Fitting a minibinder to a limonene-1,2-epoxide hydrolase domain

How can a small helical protein cover a surface where oily side chains lie among polar groups, charges and exposed backbone? Burying hydrocarbon is generally favourable, but any polar group stripped of water needs a new partner. Here the problem is posed by a bacterial limonene-1,2-epoxide hydrolase domain-containing protein. All structures and outcomes below come from computational prediction, and real binding may differ.

Target: MESPIEVVRRFCAAWSNNIGAAELAAFFTDDAVYHNIPLAPVTGRDAIANNIATFIRPGAPGIESIEFRVINIAANGPVVMTERVDAFKLPHKSFELPVMGVFEVRNGKISAWRDYFDMNQFTSRMG

Starting binder, 75 residues: SELIRRQSEAAEKAADEAVADGDDEEGFYKKVVAAQRAAAEKYKREQGLSDEDIEKDVYDMILMFLFLLAPKLPQ

Predicted starting complex, target first:
């Protein structure tokens, strides 16, 4: 059975490989909560898929890639924490954002994902 | 960054309207994009700016506000 830390490493790689909204959503339990802390949480695998599909759009312009550059990773049983730099590539610009992510893993699936980042830093770098 | 503020306000209002109308993901996308383009066009006319001055930034900001507002979609 894949350990919690292995699940999260594979998930980060999947984001970096831009595998698509449905494939990313398959990493989650059916009741999972995806929460970019400065924003509202998204609950349920189907809702998470719809959320991701809003900005990763097959056959249409969207965010080209979000590379999860894992700097440090640690686990305490089912809880995995990542220190990352996420690199956003847009059609005309790119920027990087430091992010701390916390993941809870249940039966080989992500049941919770919280990303902590500075919203002011995000808005200033994207504008 | 007045343009960014206007795009943000237009995007948020359009997202709320799409949710209130019961739009699916595609309808949400279209309304949020259209509202931001309209706000940017109005700003461009008011400031006497050319398309070349702001078009790329407007396009990239549309994509980022979709990311930020996507959590408003129900289910």
């Amino acid at each position: 059975m894949e350990s919690p830390i292995e699940v999260v490493r594979r998930f980060c790689a999947a984001w970096s490989n831009n595998i698509g909204a449905a494939e990313l959503a398959a990493f989650f339990t059916d009741d999972a909560v995806y929460h970019n802390i400065p924003l509202a949480p998204v609950t349920g695998r189907d809702a998470i898929a719809n959320n991701i599909a809003t900005f990763i759009r097959p056959g249409a312009p969207g965010i080209e890639s979000i590379e999860f550059r894992v700097i440090n990773i640690a686990a305490n049983g089912p809880v995995v924490m990542t220190e990352r730099v996420d690199a956003f590539k847009l059609p005309h610009k790119s920027f990087e954002l430091p992010v701390m992510g916390v993941f809870e893993v249940r039966n080989g699936k992500i049941s919770a994902w919280r990303d902590y980042f500075d919203m002011n830093q995000f808005t200033s770098r994207m504008g | 960054s007045e343009l960014i503020r206007r795009q943000s306000e237009a995007a948020e209002k359009a997202a709320d309207e799409a949710v209130a109308d019961g739009d699916d993901e595609e309808g949400f996308y279209k309304k949020v994009v259209a509202a931001q383009r309209a706000a940017a066009e109005k700003y461009k006319r008011e400031q006497g700016l050319s398309d070349e001055d702001i078009e790329k930034d407007v396009y990239d900001m549309i994509l980022m506000f979709l990311f930020l507002l996507a959590p408003k979609l129900p289910q």

The binder meets the target mainly through its third helix, with help from the second. Each mutant is built on and compared with the template, meaning the best design so far.

Q: What's the verdict on L63A?

A: Favourable: predicted binding improves greatly. In the binder's third helix, Leu63 rests against the target's loop residues Gly62 and Pro91, whereas alanine touches only Gly62. Binder Glu25, Met61 and Ile62 now reach target Asn50, Gly127 and Pro61, respectively, although binder Met64 leaves target Phe122. A smaller side chain probably lets the helix settle better against the loop. This mutant becomes the template.

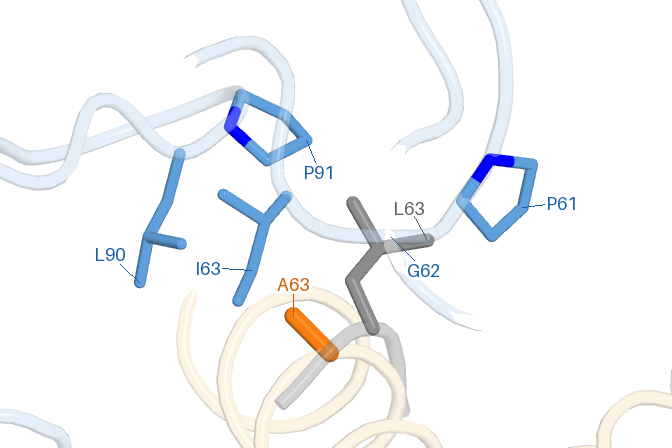
L63A near target Gly62, Ile63 and Pro91, with the old side chain gray, the new one orange and target residues blue. The close-ups each come from a single predicted structure, whose polar contacts are dashed; only those that persist from model to model count as bonds in the text.

Q: Good or bad for binding: E25D with R37A?

A: Bad, by a wide predicted margin. In the binder's second helix, Glu25 touches target Asn50 and Ala53 and forms a salt bridge with target Arg57, while binder Arg37 grazes target Pro61. Neither replacement holds a steady contact. Binder Glu26 and Tyr29 also lose target Arg57, suggesting that this helix loosens, but neither mutation can be blamed alone.

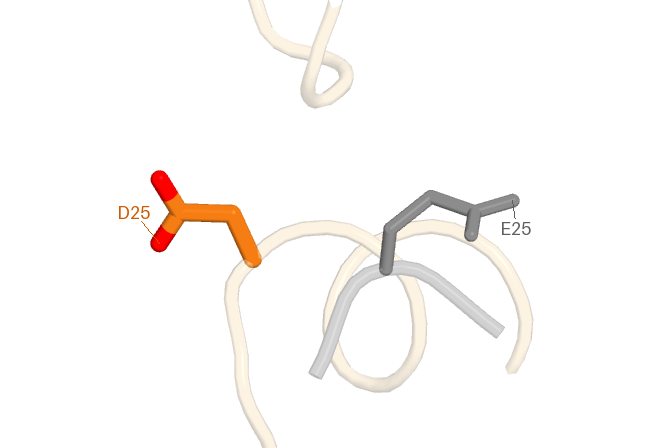
E25D, with the old binder superimposed on the new pose.

Q: How does the P71Q mutant bind compared with the template?

A: It is predicted to bind much more weakly. Binder Pro71, late in the third helix, nestles against Leu39, Ala40 and Val42 in a target loop. Glutamine keeps only Leu39 and adds a hydrogen bond to target Asn51. That bond apparently cannot replace the fit of a compact, nonpolar ring.

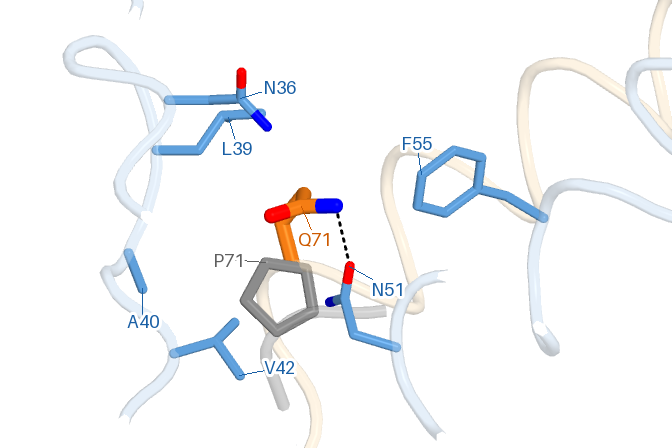
P71Q beside target Leu39, Ala40, Val42 and Asn51.

Q: Does P71T help or hurt?

A: It hurts predicted binding severely. Of proline's three target partners, threonine retains only Ala40. It is much nearer proline's size than glutamine is, so the ring's shape or its restraint on the backbone probably matters too.

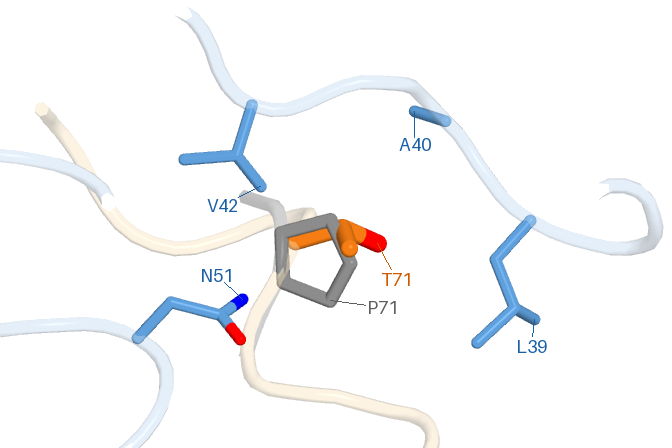
P71T with target Leu39, Ala40, Val42 and Asn51.

Q: Would A63H with F67Y count as affinity maturation?

A: No, predicted affinity erodes sharply. In the template, binder Ala63 touches target Gly62, and binder Phe67, a turn along, sits among the target's hydrophobic Leu39, Phe55, Ile63 and Phe122. The mutant cannot be placed reliably, so its contacts are unknown. Both mutations add bulk and polarity, and either could be responsible.

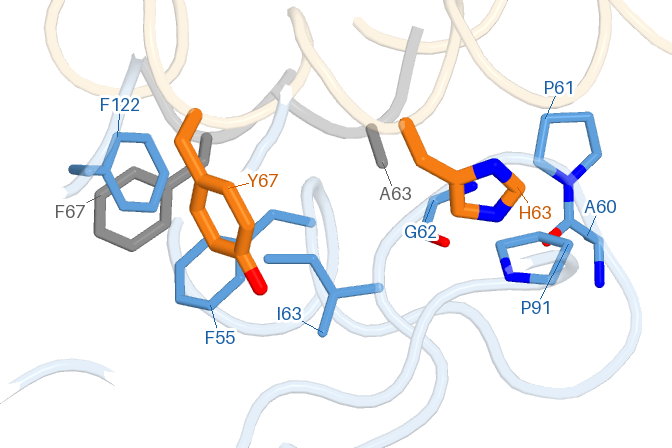
A63H and F67Y laid onto the template's pose, near target Phe55, Gly62, Ile63 and Phe122.

Q: Could Q75L strengthen the binder's hold on the target?

A: No, it is expected to reduce binding greatly. Gln75, the binder's last residue, donates a hydrogen bond to the backbone of target Thr43 and touches target Ala47. Leucine's side chain cannot make that bond and lies against target Asn50 instead. The tail seems to lose a polar anchor.

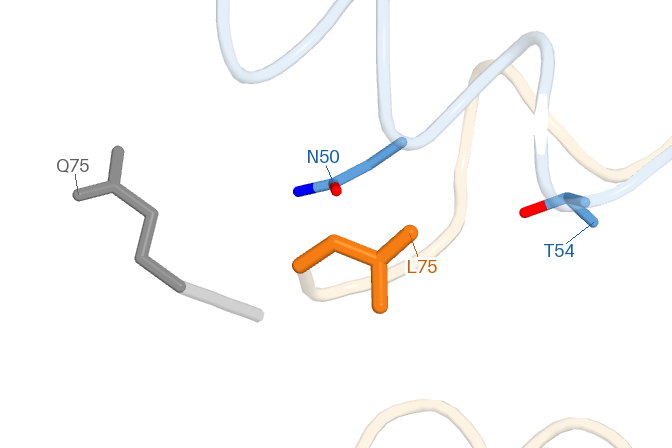
Q75L near target Asn50 and Thr54, with the old binder superimposed on the new pose.

Q: What's the verdict on A70L?

A: Unfavourable, with far weaker predicted binding. Ala70, in the binder's third helix, touches target Thr54, and leucine reaches target Phe55 as well. However, binder Leu66, Phe67 and Pro71 lose target Phe55, Ile63 and Val42, respectively. The larger side chain appears to gain its contact at its neighbours' expense.

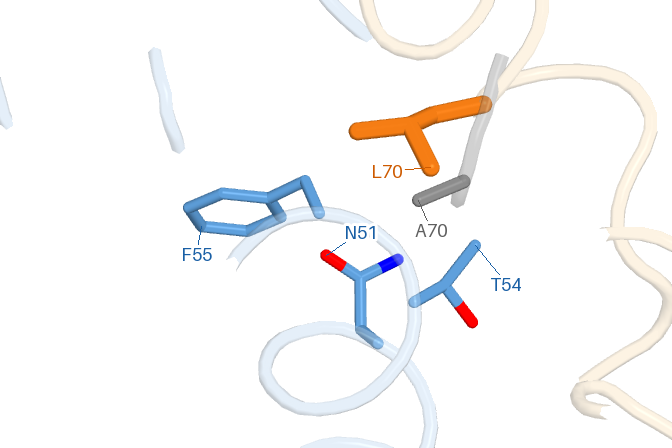
A70L beside target Asn51, Thr54 and Phe55.

Q: Good or bad for binding: E25N with A63N?

A: Bad: computed binding falls steeply. Binder Asn25 keeps target Asn50 but loses target Ala53 and the salt bridge to Arg57. Binder Asn63 still touches target Gly62 and adds a hydrogen bond to its backbone, yet binder Ile62 and Leu66 lose target Pro61 and Phe55. Crowding at position 63 is plausible, though the two effects cannot be separated.

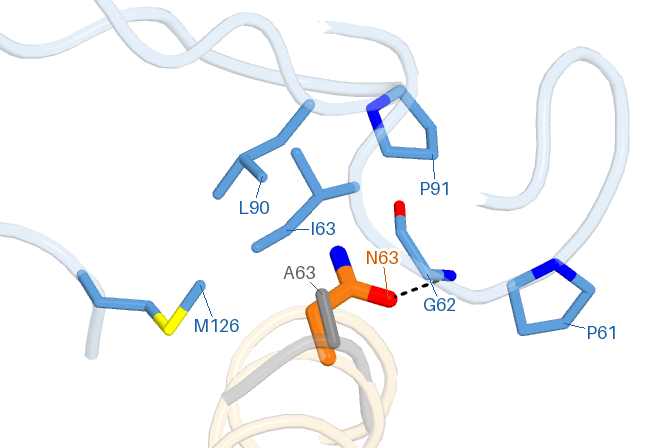
A63N near target Pro61, Gly62, Ile63 and Pro91.

Q: How does the L66N mutant compare with the template?

A: Its modelled binding is much weaker. Leu66, in the binder's third helix, lies against target Phe55. Asparagine keeps that contact, adds target Thr54 and forms a hydrogen bond to the backbone of target Pro61. These gains do not explain the drop; perhaps removing water from an amide beside an aromatic ring costs more than the bond repays.

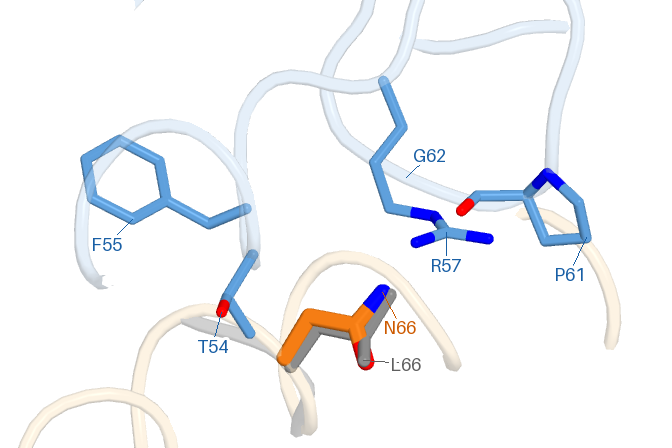
L66N with target Thr54, Phe55 and Pro61.

Q: Does F67H help or hurt?

A: It hurts, with a large predicted loss. Binder Phe67 occupies the hydrophobic patch around target Phe55 and Phe122, and with histidine no dependable bound arrangement emerges. Histidine is aromatic too, but is probably too small and polar for these surroundings.

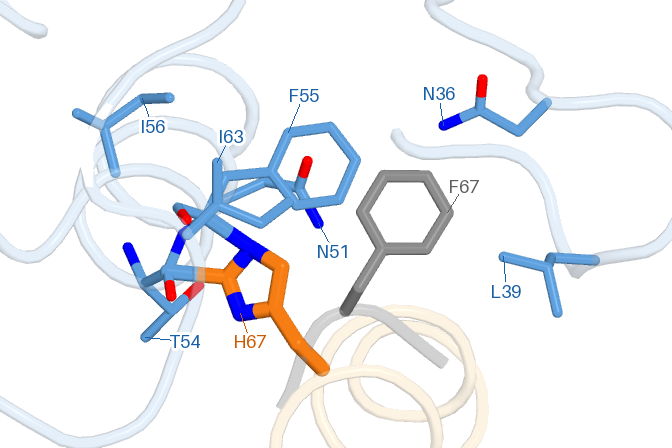
F67H near target Leu39, Phe55 and Ile63.

Q: Would A70F be an affinity-maturing mutation?

A: No, it erodes predicted affinity badly. Where alanine touches target Thr54, phenylalanine also spreads over target Asn50 and Asn51. Binder Phe67 again loses target Ile63, and binder Phe28 loses target Thr54. As with leucine, bulk here seems to disturb the surrounding fit.

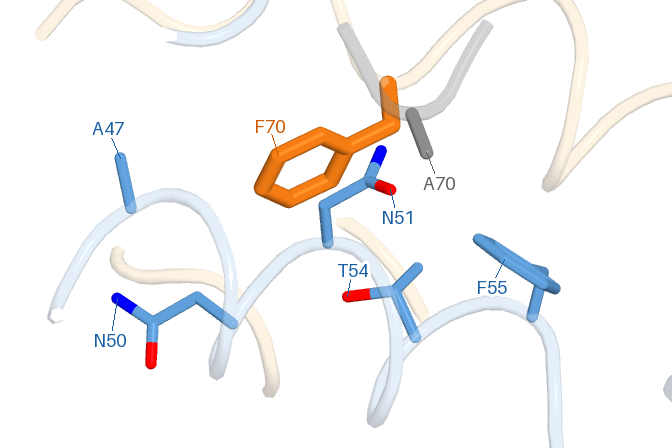
A70F beside target Asn50, Asn51 and Thr54.

Q: Could D57K boost the binder's affinity?

A: Yes, it is predicted to boost binding. Neither aspartate nor lysine at this third-helix position makes a lasting target contact. Far away, binder Gln75 gains a hydrogen bond to the backbone of target Pro41 and a contact with target Val42. Local contacts offer no explanation, though reversing a charge in an acidic stretch of the binder may ease repulsion. D57K joins L63A in the template.

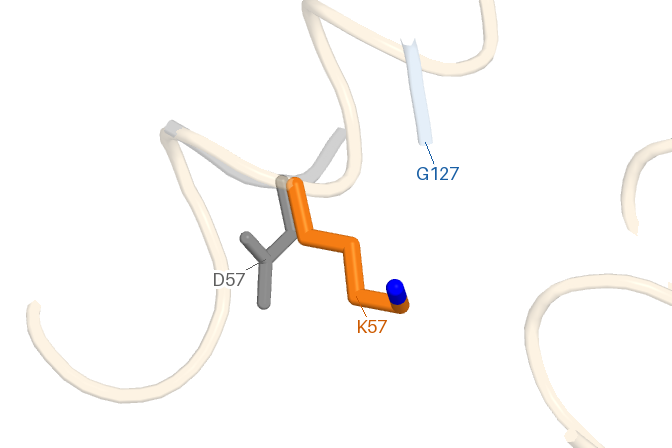
D57K with target Gly127.

Q: What's the verdict on A63E?

A: Unfavourable: binding is expected to be far weaker. Binder Ala63 fits against target Gly62, whereas the glutamate mutant has no trustworthy placement. A long, charged side chain probably lacks both room and water here, consistent with alanine's advantage over leucine.

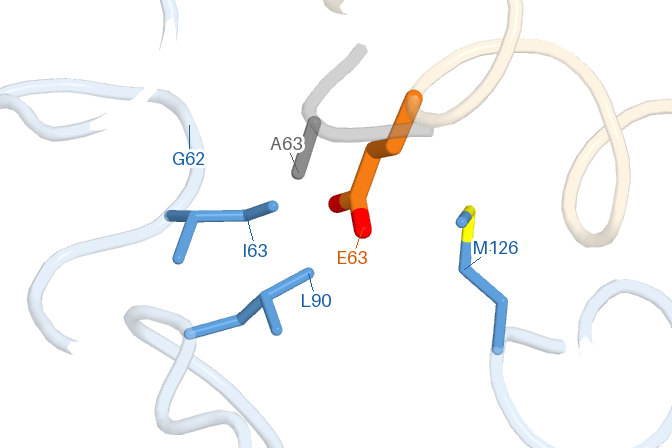
A63E near target Gly62, Ile63, Leu90 and Met126.

Q: Good or bad for binding: R37M?

A: Neither: predicted binding stays about level. Binder Arg37 only brushes target Pro61, and methionine finds no steady partner, so the charge appears to contribute little. The template keeps arginine.

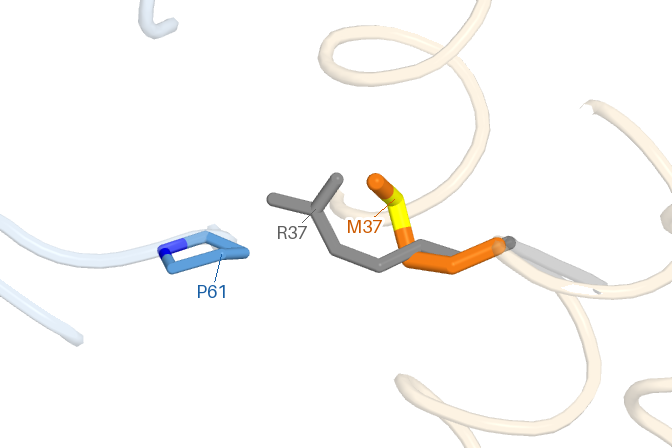
R37M with target Pro61.

Q: How does the F67Q mutant bind relative to the template?

A: Far more weakly, according to the prediction. Glutamine puts a flexible amide in place of the ring that meets target Leu39, Phe55, Ile63 and Phe122, and the binder's position becomes uncertain. As with histidine, the likely cause is lost hydrophobic packing.

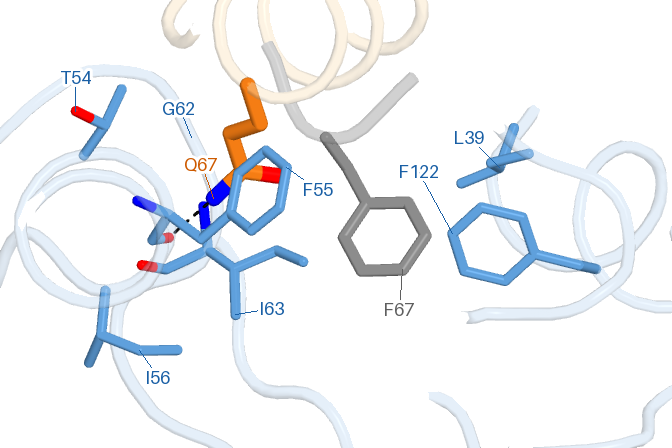
F67Q among target Leu39, Phe55, Ile63 and Phe122.

Q: Does E25V with D51G help or hurt?

A: It helps: computed binding improves. Binder Val25 keeps target Asn50 but gives up target Ala53 and the salt bridge to Arg57, which still pairs with binder Glu26. Position 51, in a binder loop, has no stable target contact before or after. Elsewhere, binder Asp60 gains packing and hydrogen bonds with target His92, but similar gains occur in mutants predicted to bind poorly. Neither mutation can take sole credit, although the Glu25 salt bridge is evidently dispensable here. Both are kept.

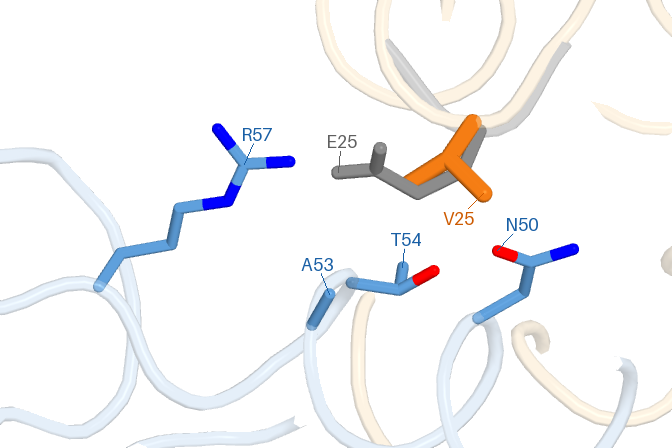
E25V beside target Asn50, Ala53, Thr54 and Arg57.

The best design overall carries E25V, D51G, D57K and L63A. It is predicted to bind far better than the starting binder, and its interface is modelled with confidence.

Final binder: SELIRRQSEAAEKAADEAVADGDDVEGFYKKVVAAQRAAAEKYKREQGLSGEDIEKKVYDMIAMFLFLLAPKLPQ

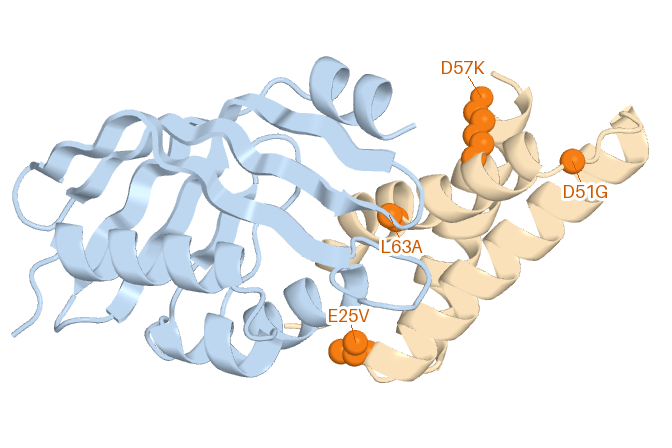
The final complex, with the target pale blue, the binder pale orange and the side chains that differ from the start as orange spheres.

What does this target want? The predictions favour a third helix that combines large hydrophobic side chains with small ones. Binder Phe67 meets target Leu39, Phe55, Ile63 and Phe122, binder Leu66 covers target Thr54 and Phe55, and binder Pro71 fits the target loop at Leu39, Ala40 and Val42. Binder positions 63 and 70 do best as alanine, apparently because space is tight. Binder Met64 and Leu68 extend the nonpolar face, though neither is varied here.

Around this core, the predictions favour glutamine at binder position 75, where it bonds to target backbone, along with lysine at 57 and the pairing of Val25 with Gly51. The modelled interface also includes untested polar links, from binder Glu26 to target Arg57 and from binder Asp60 to target His92 and Lys93. In the binder, the predictions argue against bulk at 63 or 70, polar replacements at 66, 67 or 71, and leucine at 75. An extra contact or hydrogen bond is no guarantee of better predicted binding, so judge each mutation by what happens to its neighbours as well.